Designing a minibinder against bacterial peroxiredoxin

Target, a bacterial peroxiredoxin: MSDEMPKTVIMCNHGDSDSVMAALIMGAAAAATGDQVLMFFQPGAAKMLVKGELEKYNGLPGLPDPIYLYDSIVTLDGKFILCELGLPNKGIKKEDLREEVEVRMAADFLLMAEGAAKFFSY

Starting binder: HETVEEKIARLEREIAANSRKKYKVRRELRKLGGRLSFEELIKKARKYGRVIRRLKRELKAAQ

Computed backbone of the complex, before any changes:
Amino acid sequence: MSDEMPKTVIMCNHGDSDSVMAALIMGAAAAATGDQVLMFFQPGAAKMLVKGELEKYNGLPGLPDPIYLYDSIVTLDGKFILCELGLPNKGIKKEDLREEVEVRMAADFLLMAEGAAKFFSY
Amino acid sequence: HETVEEKIARLEREIAANSRKKYKVRRELRKLGGRLSFEELIKKARKYGRVIRRLKRELKAAQ
């Protein structure tokens, strides 16, 4: 029906390399195809949005650089959102998060995701 | 030479033009399918995304 840019919601609650890299790859692909990409990191993956953590997954065989994927999503107007509970749950300070990360409660995210047509959970 | 109002209008036009080019990447993928690699797709999209982000920063600074 509509030519409106569809929203792709990608939730990530696991911080292992398989989960995080899959989320970033799907997010970059969705952004490159023109979707508005909303990446929502839950407490289980909150650490991965701390400066320096994604870099640890660089060099995995056959996979792109995680920072290249992250930067691609940001460059294409994708959003990285951390569930606010991830800060106290994991002892993370907001200033230690990557600059582009927004901290929001899950209810705010659900309103941002209104009308989304594609959903992925990692 | 440019007034602030003229600069804002120009930046808005350039953002719109580059957004249309970025949207065409979606159409190109539909036509080419598997003939585009993941890396090529990302590079094509990033080209316009980078320009749009720069223009939006310039627009914000002009306001």
């Amino acid at each position: 029906m509509s030519d409106e840019m569809p929203k792709t919601v990608i939730m990530c609650n696991h911080g292992d390399s398989d989960s995080v890299m899959a989320a970033l790859i799907m997010g970059a692909a969705a952004a490159a195809t023109g979707d508005q990409v909303l990446m929502f990191f839950q407490p289980g993956a909150a650490k991965m949005l701390v400066k320096g953590e994604l870099e640890k997954y660089n060099g995995l065989p056959g996979l792109p650089d995680p920072i290249y994927l992250y930067d691609s999503i940001v460059t294409l107007d994708g959003k990285f959102i951390l569930c606010e509970l991830g800060l106290p749950n994991k002892g993370i300070k907001k200033e230690d998060l990557r600059e582009e990360v927004e901290v929001r409660m899950a209810a705010d995210f659900l309103l941002m995701a209104e009308g989304a047509a594609k959903f992925f959970s990692y | 030479h440019e007034t602030v109002e003229e600069k804002i209008a120009r930046l808005e036009r350039e953002i719109a033009a580059n957004s249309r080019k970025k949207y065409k990447v979606r159409r190109e993928l539909r036509k080419l399918g598997g003939r585009l690699s993941f890396e090529e797709l990302i590079k094509k999209a990033r080209k316009y995304g980078r320009v749009i982000r720069r223009l939006k920063r310039e627009l914000k600074a002009a306001q």

All structures and binding outcomes here are computed rather than measured, so experiments might show something different.

1. Would R26I with I42A strengthen the binder's grip? In the starting binder, the first parent sequence, R26 in helix 1 rests on target T33, hydrogen-bonds to its backbone and forms a salt bridge with target D35. I42 in helix 2 lies against target A28 and Y68. Prediction: No, the grip is far weaker, and the parent is kept. No reliable bound structure emerges. Losing polar contacts and hydrophobic bulk could both contribute.

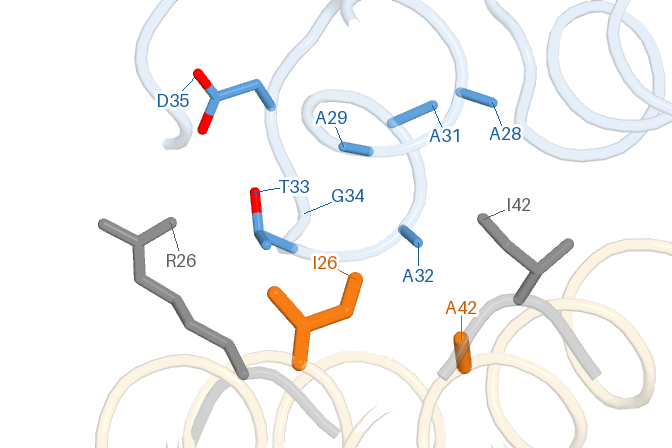
R26I and I42A are overlaid on the parent's pose near target A28, T33 and D35, with old side chains gray, new ones orange and target residues blue. Here and below, any dashes link polar atoms that lie close in one sampled model; the text counts only contacts that most of the models share.

2. Is binding impaired by K22R, F38I and R53E? Binder K22 grazes target L76, F38 covers target I25, A29 and L69, and R53 leans on target T75. Prediction: Yes, severely impaired. The binder's placement is uncertain. Isoleucine may cover the hydrophobic patch less well than an aromatic ring, but the other edits could also be responsible.

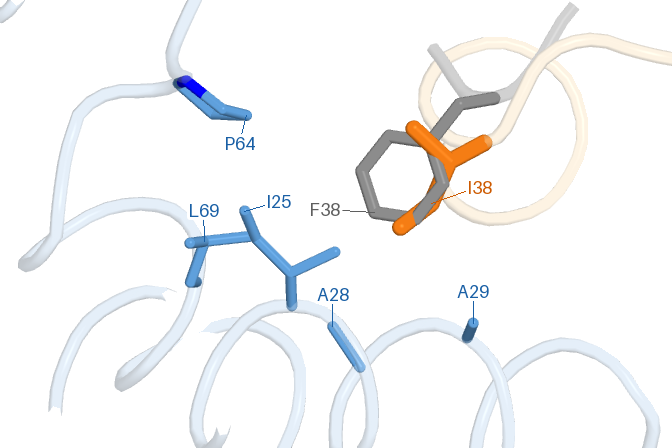
F38I is shown beside target I25, A29 and L69.

3. If F38Y, L41A and K43A went into helix 2, would the complex be more or less stable? Binder F38 sits on its hydrophobic patch, L41 meets target A32, and K43 only brushes target Y68. Prediction: Less stable. The complex cannot be modelled with confidence. A hydroxyl in nonpolar surroundings and the loss of leucine's packing are both plausible costs.

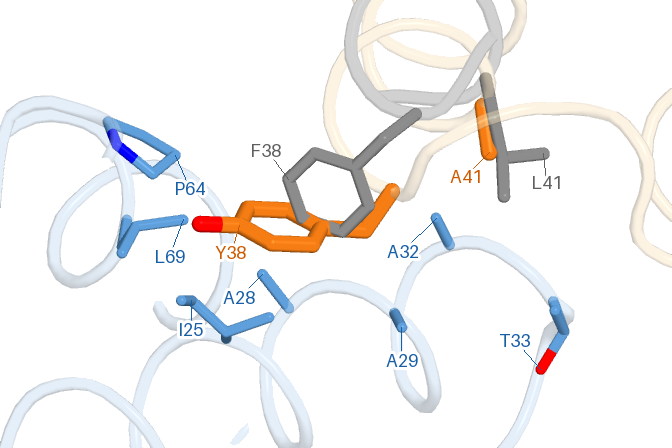
F38Y and L41A are overlaid on the parent's pose near target I25, A32 and L69.

4. What is the binding consequence of Y23R with I42A? Binder Y23 in helix 1 touches target M5, while I42 contacts target A28 and Y68. Prediction: Greatly reduced binding. No clear binding arrangement appears. I42A is shared with design 1, which suggests that this position needs bulk, although neither design isolates it.

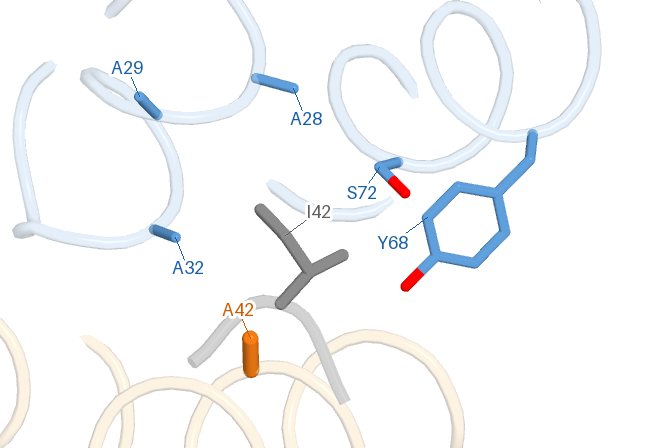
I42A is shown with target A28, A32 and Y68.

5. Is A45L better, worse or the same as the parent sequence for binding? Binder A45 in helix 2 nestles against target A32 and L76. Prediction: Much worse. The new contacts are uncertain, but this edit acts alone. Alanine probably fits where the helices approach closely, leaving too little room for leucine.

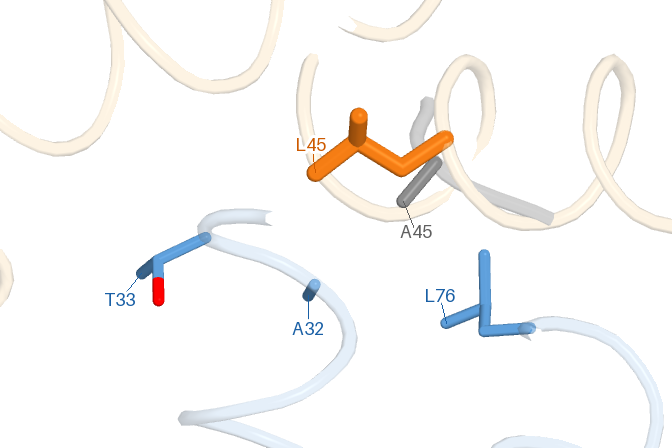
A45L is overlaid on the parent's pose beside target A32, T33 and L76.

6. Do K22M and R46I make the binder stick better? Binder K22 in helix 1 hardly reaches target L76. R46 in helix 2 lies along target Y68 and S72, hydrogen-bonding to S72 and the Y68 backbone. Prediction: Yes, binding improves greatly, and this design becomes the parent sequence. M22 now packs against target L76, and I46 spans target Y68, S72, T75 and L76. Binder Y23 gains a hydrogen bond to target D77. Binder R26 trades its bonds with target T33 and D35 for contact with M5 and a hydrogen bond to the A31 backbone. Hydrophobic cover around target L76 likely outweighs the lost polar bonds, though neither edit can take sole credit.

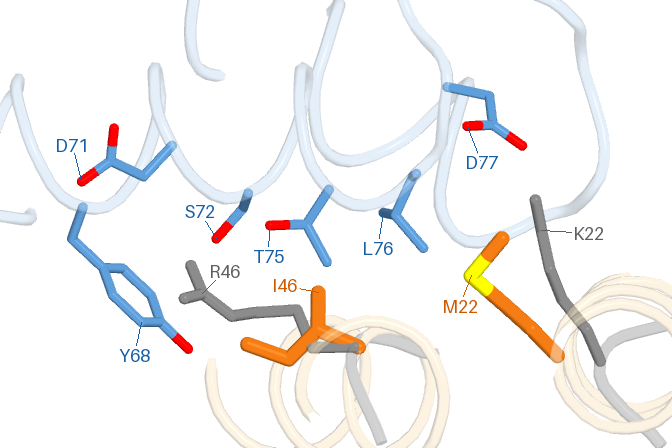
R46I and K22M are shown with target Y68, S72, T75 and L76.

7. Would V4P, A17Y and I46R tighten the binder's hold? V4 and A17 in helix 1 make no lasting target contact, while I46 spans target Y68, S72, T75 and L76. Prediction: No, the hold weakens. The restored arginine touches and hydrogen-bonds to target S72 alone. Binder R53 gains a salt bridge with target D71, but Y23 loses its bond to target D77. Reduced packing is a likely cause, and proline may also disturb helix 1.

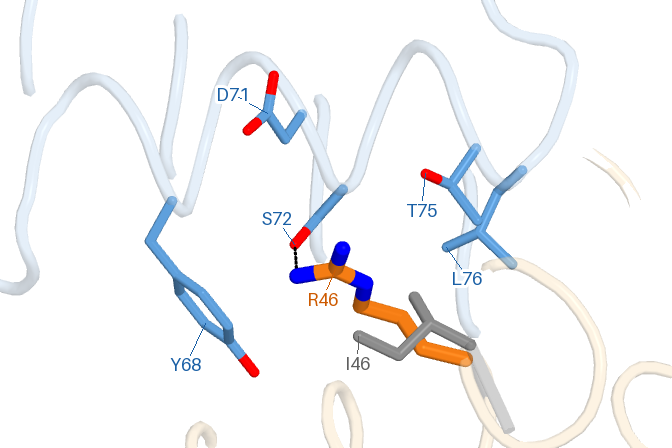
I46R is shown with target Y68, S72, T75 and L76.

8. Is binding impaired by R53N? Binder R53 in helix 2 rests against target T75 and hydrogen-bonds to it. Prediction: No, it is enhanced, and R53N joins the parent sequence. N53 keeps the hydrogen bond without the packing. A short, neutral side chain may make that bond at less cost in flexibility, though the contacts alone do not explain the gain.

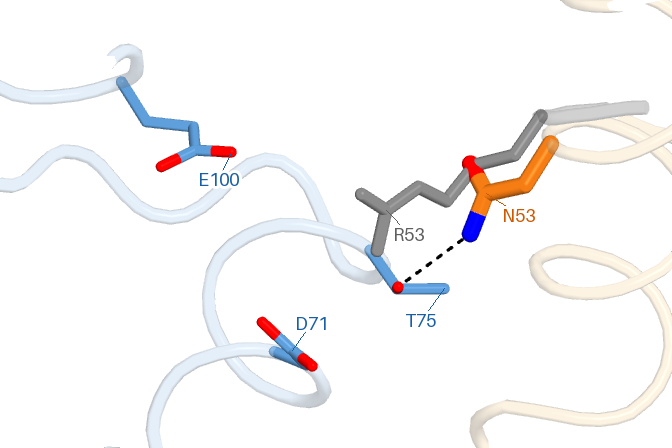
R53N is shown near target D71, T75 and E100.

9. With L32I in the binder, would the complex be more or less stable? L32 in helix 1 has no persistent contact with the target. Prediction: Far less stable, so the parent stays. No dependable bound structure emerges, and the contacts offer no explanation.

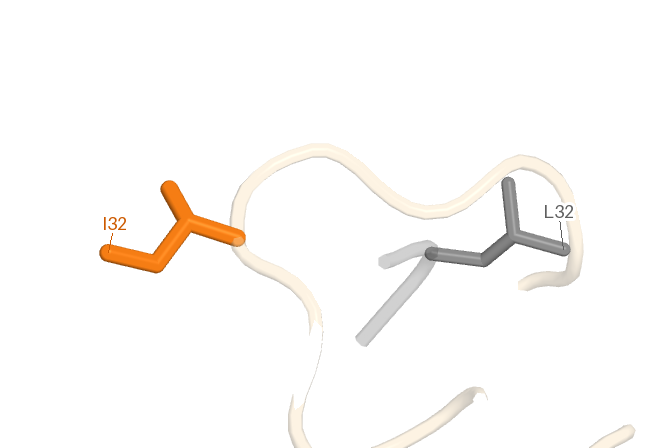
L32I is overlaid on the parent's pose, with no target residue close enough to draw.

10. What do L29E, R30K and F38I mean for binding? Binder L29 skims target A32 and T33. R30, also in helix 1, rests on target T33, hydrogen-bonds to its backbone and pairs with D35, close to the target's positive K118. Binder F38 covers target I25, A29, P64 and L69. Prediction: Sharply reduced binding. The new interface is unresolved. F38I is suspect, as in design 2, but lysine may also fail to reproduce arginine's bonds, and glutamate adds charge near a nonpolar surface.

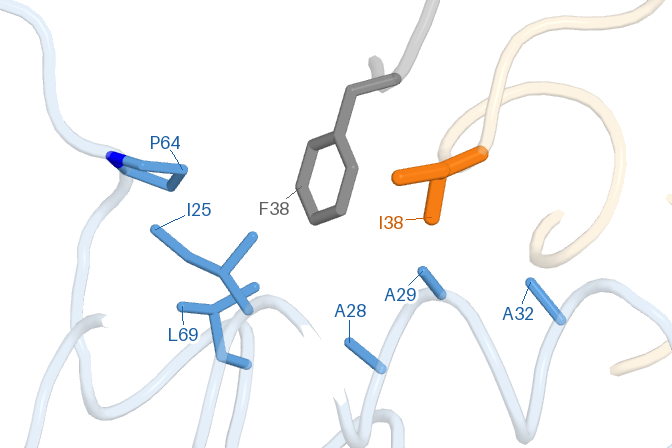
F38I is shown with target I25, A29, P64 and L69.

11. Is a design with R26K, R27P and R30F better, worse or the same for binding? Binder R26 touches target M5, G34 and L76 and hydrogen-bonds to the backbones of A31, D35 and L76. R27 grazes target D3, and R30 bonds to target T33 and D35. Prediction: Far worse. The binder cannot be placed reliably. Replacing R26 and R30 probably dismantles a polar network, while proline may kink helix 1.

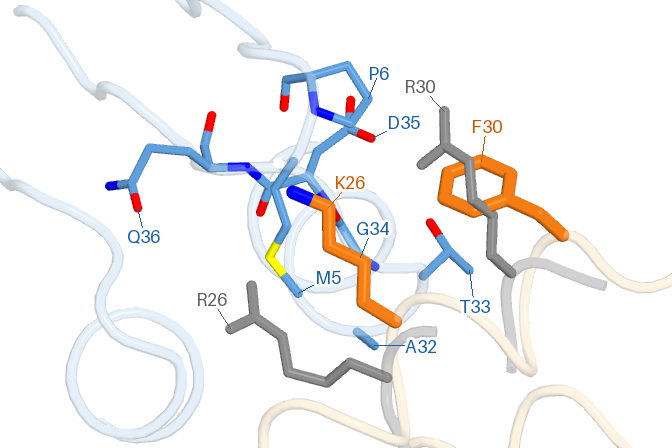
R26K and R30F are overlaid on the parent's pose near target M5, T33 and D35.

12. Do R26A, K43I and N53Y help the binder stick? Binder R26 bonds to the target backbone, K43 lightly touches target Y68, and N53 hydrogen-bonds to target T75. Prediction: No, binding is much worse. No trustworthy complex results. Alanine cannot make arginine's side-chain hydrogen bonds, and tyrosine may be too large to stand in for asparagine, but these effects cannot be separated.

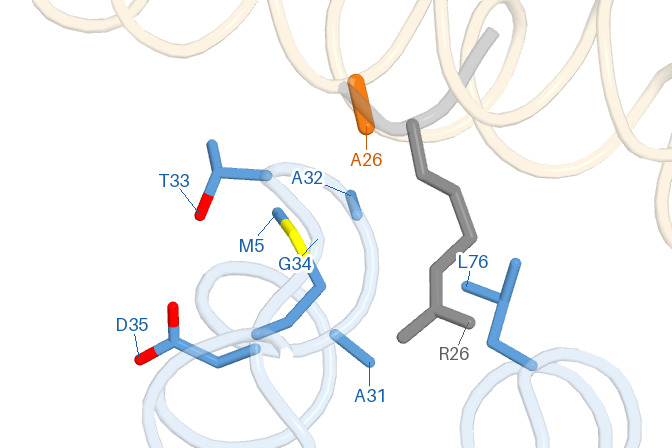
R26A is shown with target M5, A31, D35 and L76.

13. Would R26Q and A45L strengthen the grip? Binder R26 reaches the backbones of target A31, D35 and L76, while A45 fits against target A32 and L76. Prediction: No, they weaken it greatly. The bound arrangement is unclear. A45L is damaging on its own in design 5, so this result says little about glutamine at position 26.

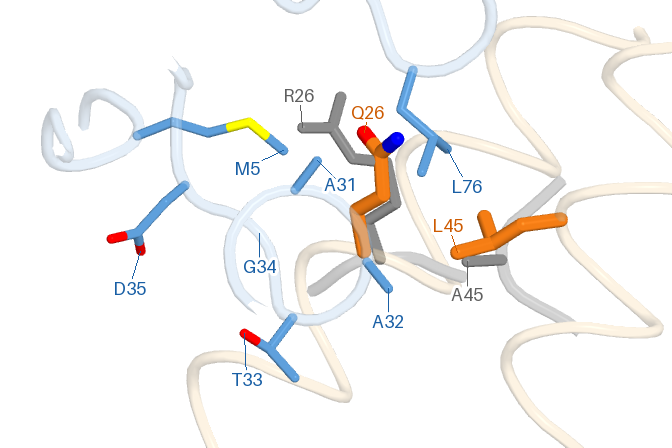
R26Q and A45L are overlaid on the parent's pose near target A31, A32, D35 and L76.

14. Is binding impaired by R27F and L41Y? Binder R27 scarcely meets target D3, whereas L41 lies against target A32 and T33. Prediction: Yes, heavily impaired. The new contacts cannot be assigned. Tyrosine may crowd a site that suits leucine, although R27F could contribute too.

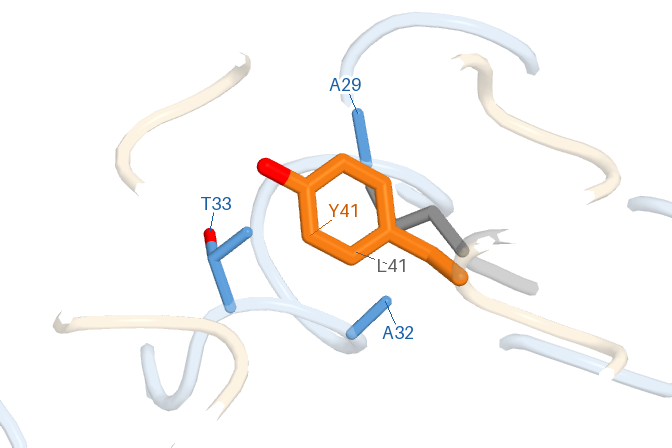
L41Y is overlaid on the parent's pose beside target A29, A32 and T33.

15. If L32I, I52V and R57K went in together, would the complex be more or less stable? Binder L32 in helix 1 and I52 and R57 in helix 2 all lack sustained target contact. Prediction: More stable, and all three edits enter the parent sequence. The new residues also stay off the target, but binder L41 gains contact with target A29. A subtle shift between the binder's helices is possible. The contacts do not explain why L32I fares so differently here than alone in design 9.

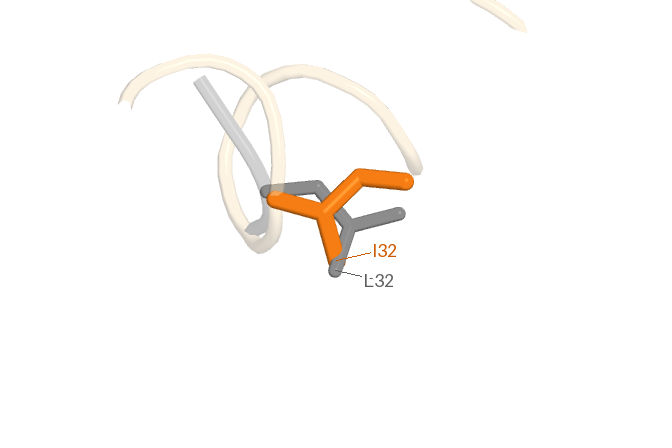
L32I is shown, with no target residue near enough to draw.

16. What is the binding consequence of I46Y? Binder I46 sits against target Y68, S72, T75 and L76. Prediction: Greatly reduced binding. Y46 retains the other contacts but loses target L76, while binder R26 picks up target G34. Tyrosine, like arginine, seems to fit this site less well than compact, nonpolar isoleucine.

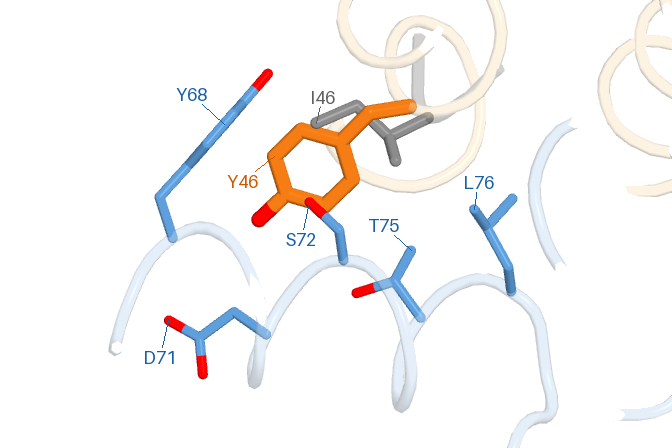
I46Y is shown with target Y68, S72, T75 and L76.

Design 15 ranks best overall. It carries K22M, L32I, R46I, I52V, R53N and R57K, has a confidently modelled interface, and is predicted to bind far better than the starting binder.

Final sequence: HETVEEKIARLEREIAANSRKMYKVRRELRKIGGRLSFEELIKKAIKYGRVVNRLKKELKAAQ

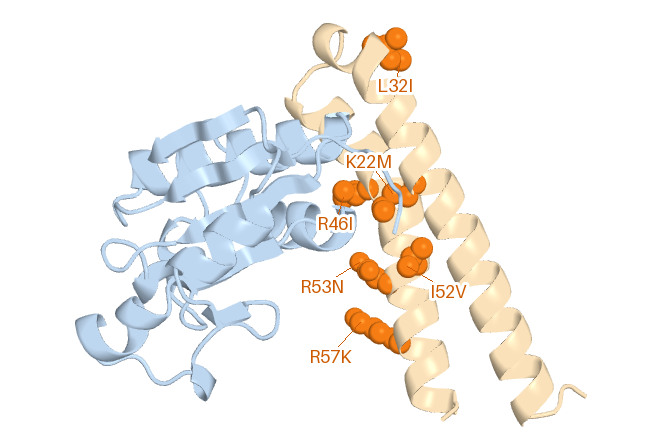
The whole final complex is shown with the target pale blue, the binder pale orange and side chains that differ from the start as orange spheres.

For this target, the predictions favor a closely fitted hydrophobic face on helix 2. That means aromatic F38 against target I25, P64 and L69, aliphatic L41 against target A29, A32 and T33, and I42 against target A28 and Y68. Small A45, branched I46 and flexible M22 from helix 1 gather around target L76.

Around this face they favor polar partners: Y23 for target D77, R26 for the target backbone, R30 for target T33 and D35, and short, neutral N53 for target T75. Single edits support the choices at binder positions 45, 46 and 53, while the others rest on contacts and combined edits.

The predictions argue against leucine's bulk at position 45, tyrosine at 46 and L32I on its own. Less directly, they disfavor arginine at 46, replacing F38, R26 or R30, resizing L41, shrinking I42, and putting proline in helix 1.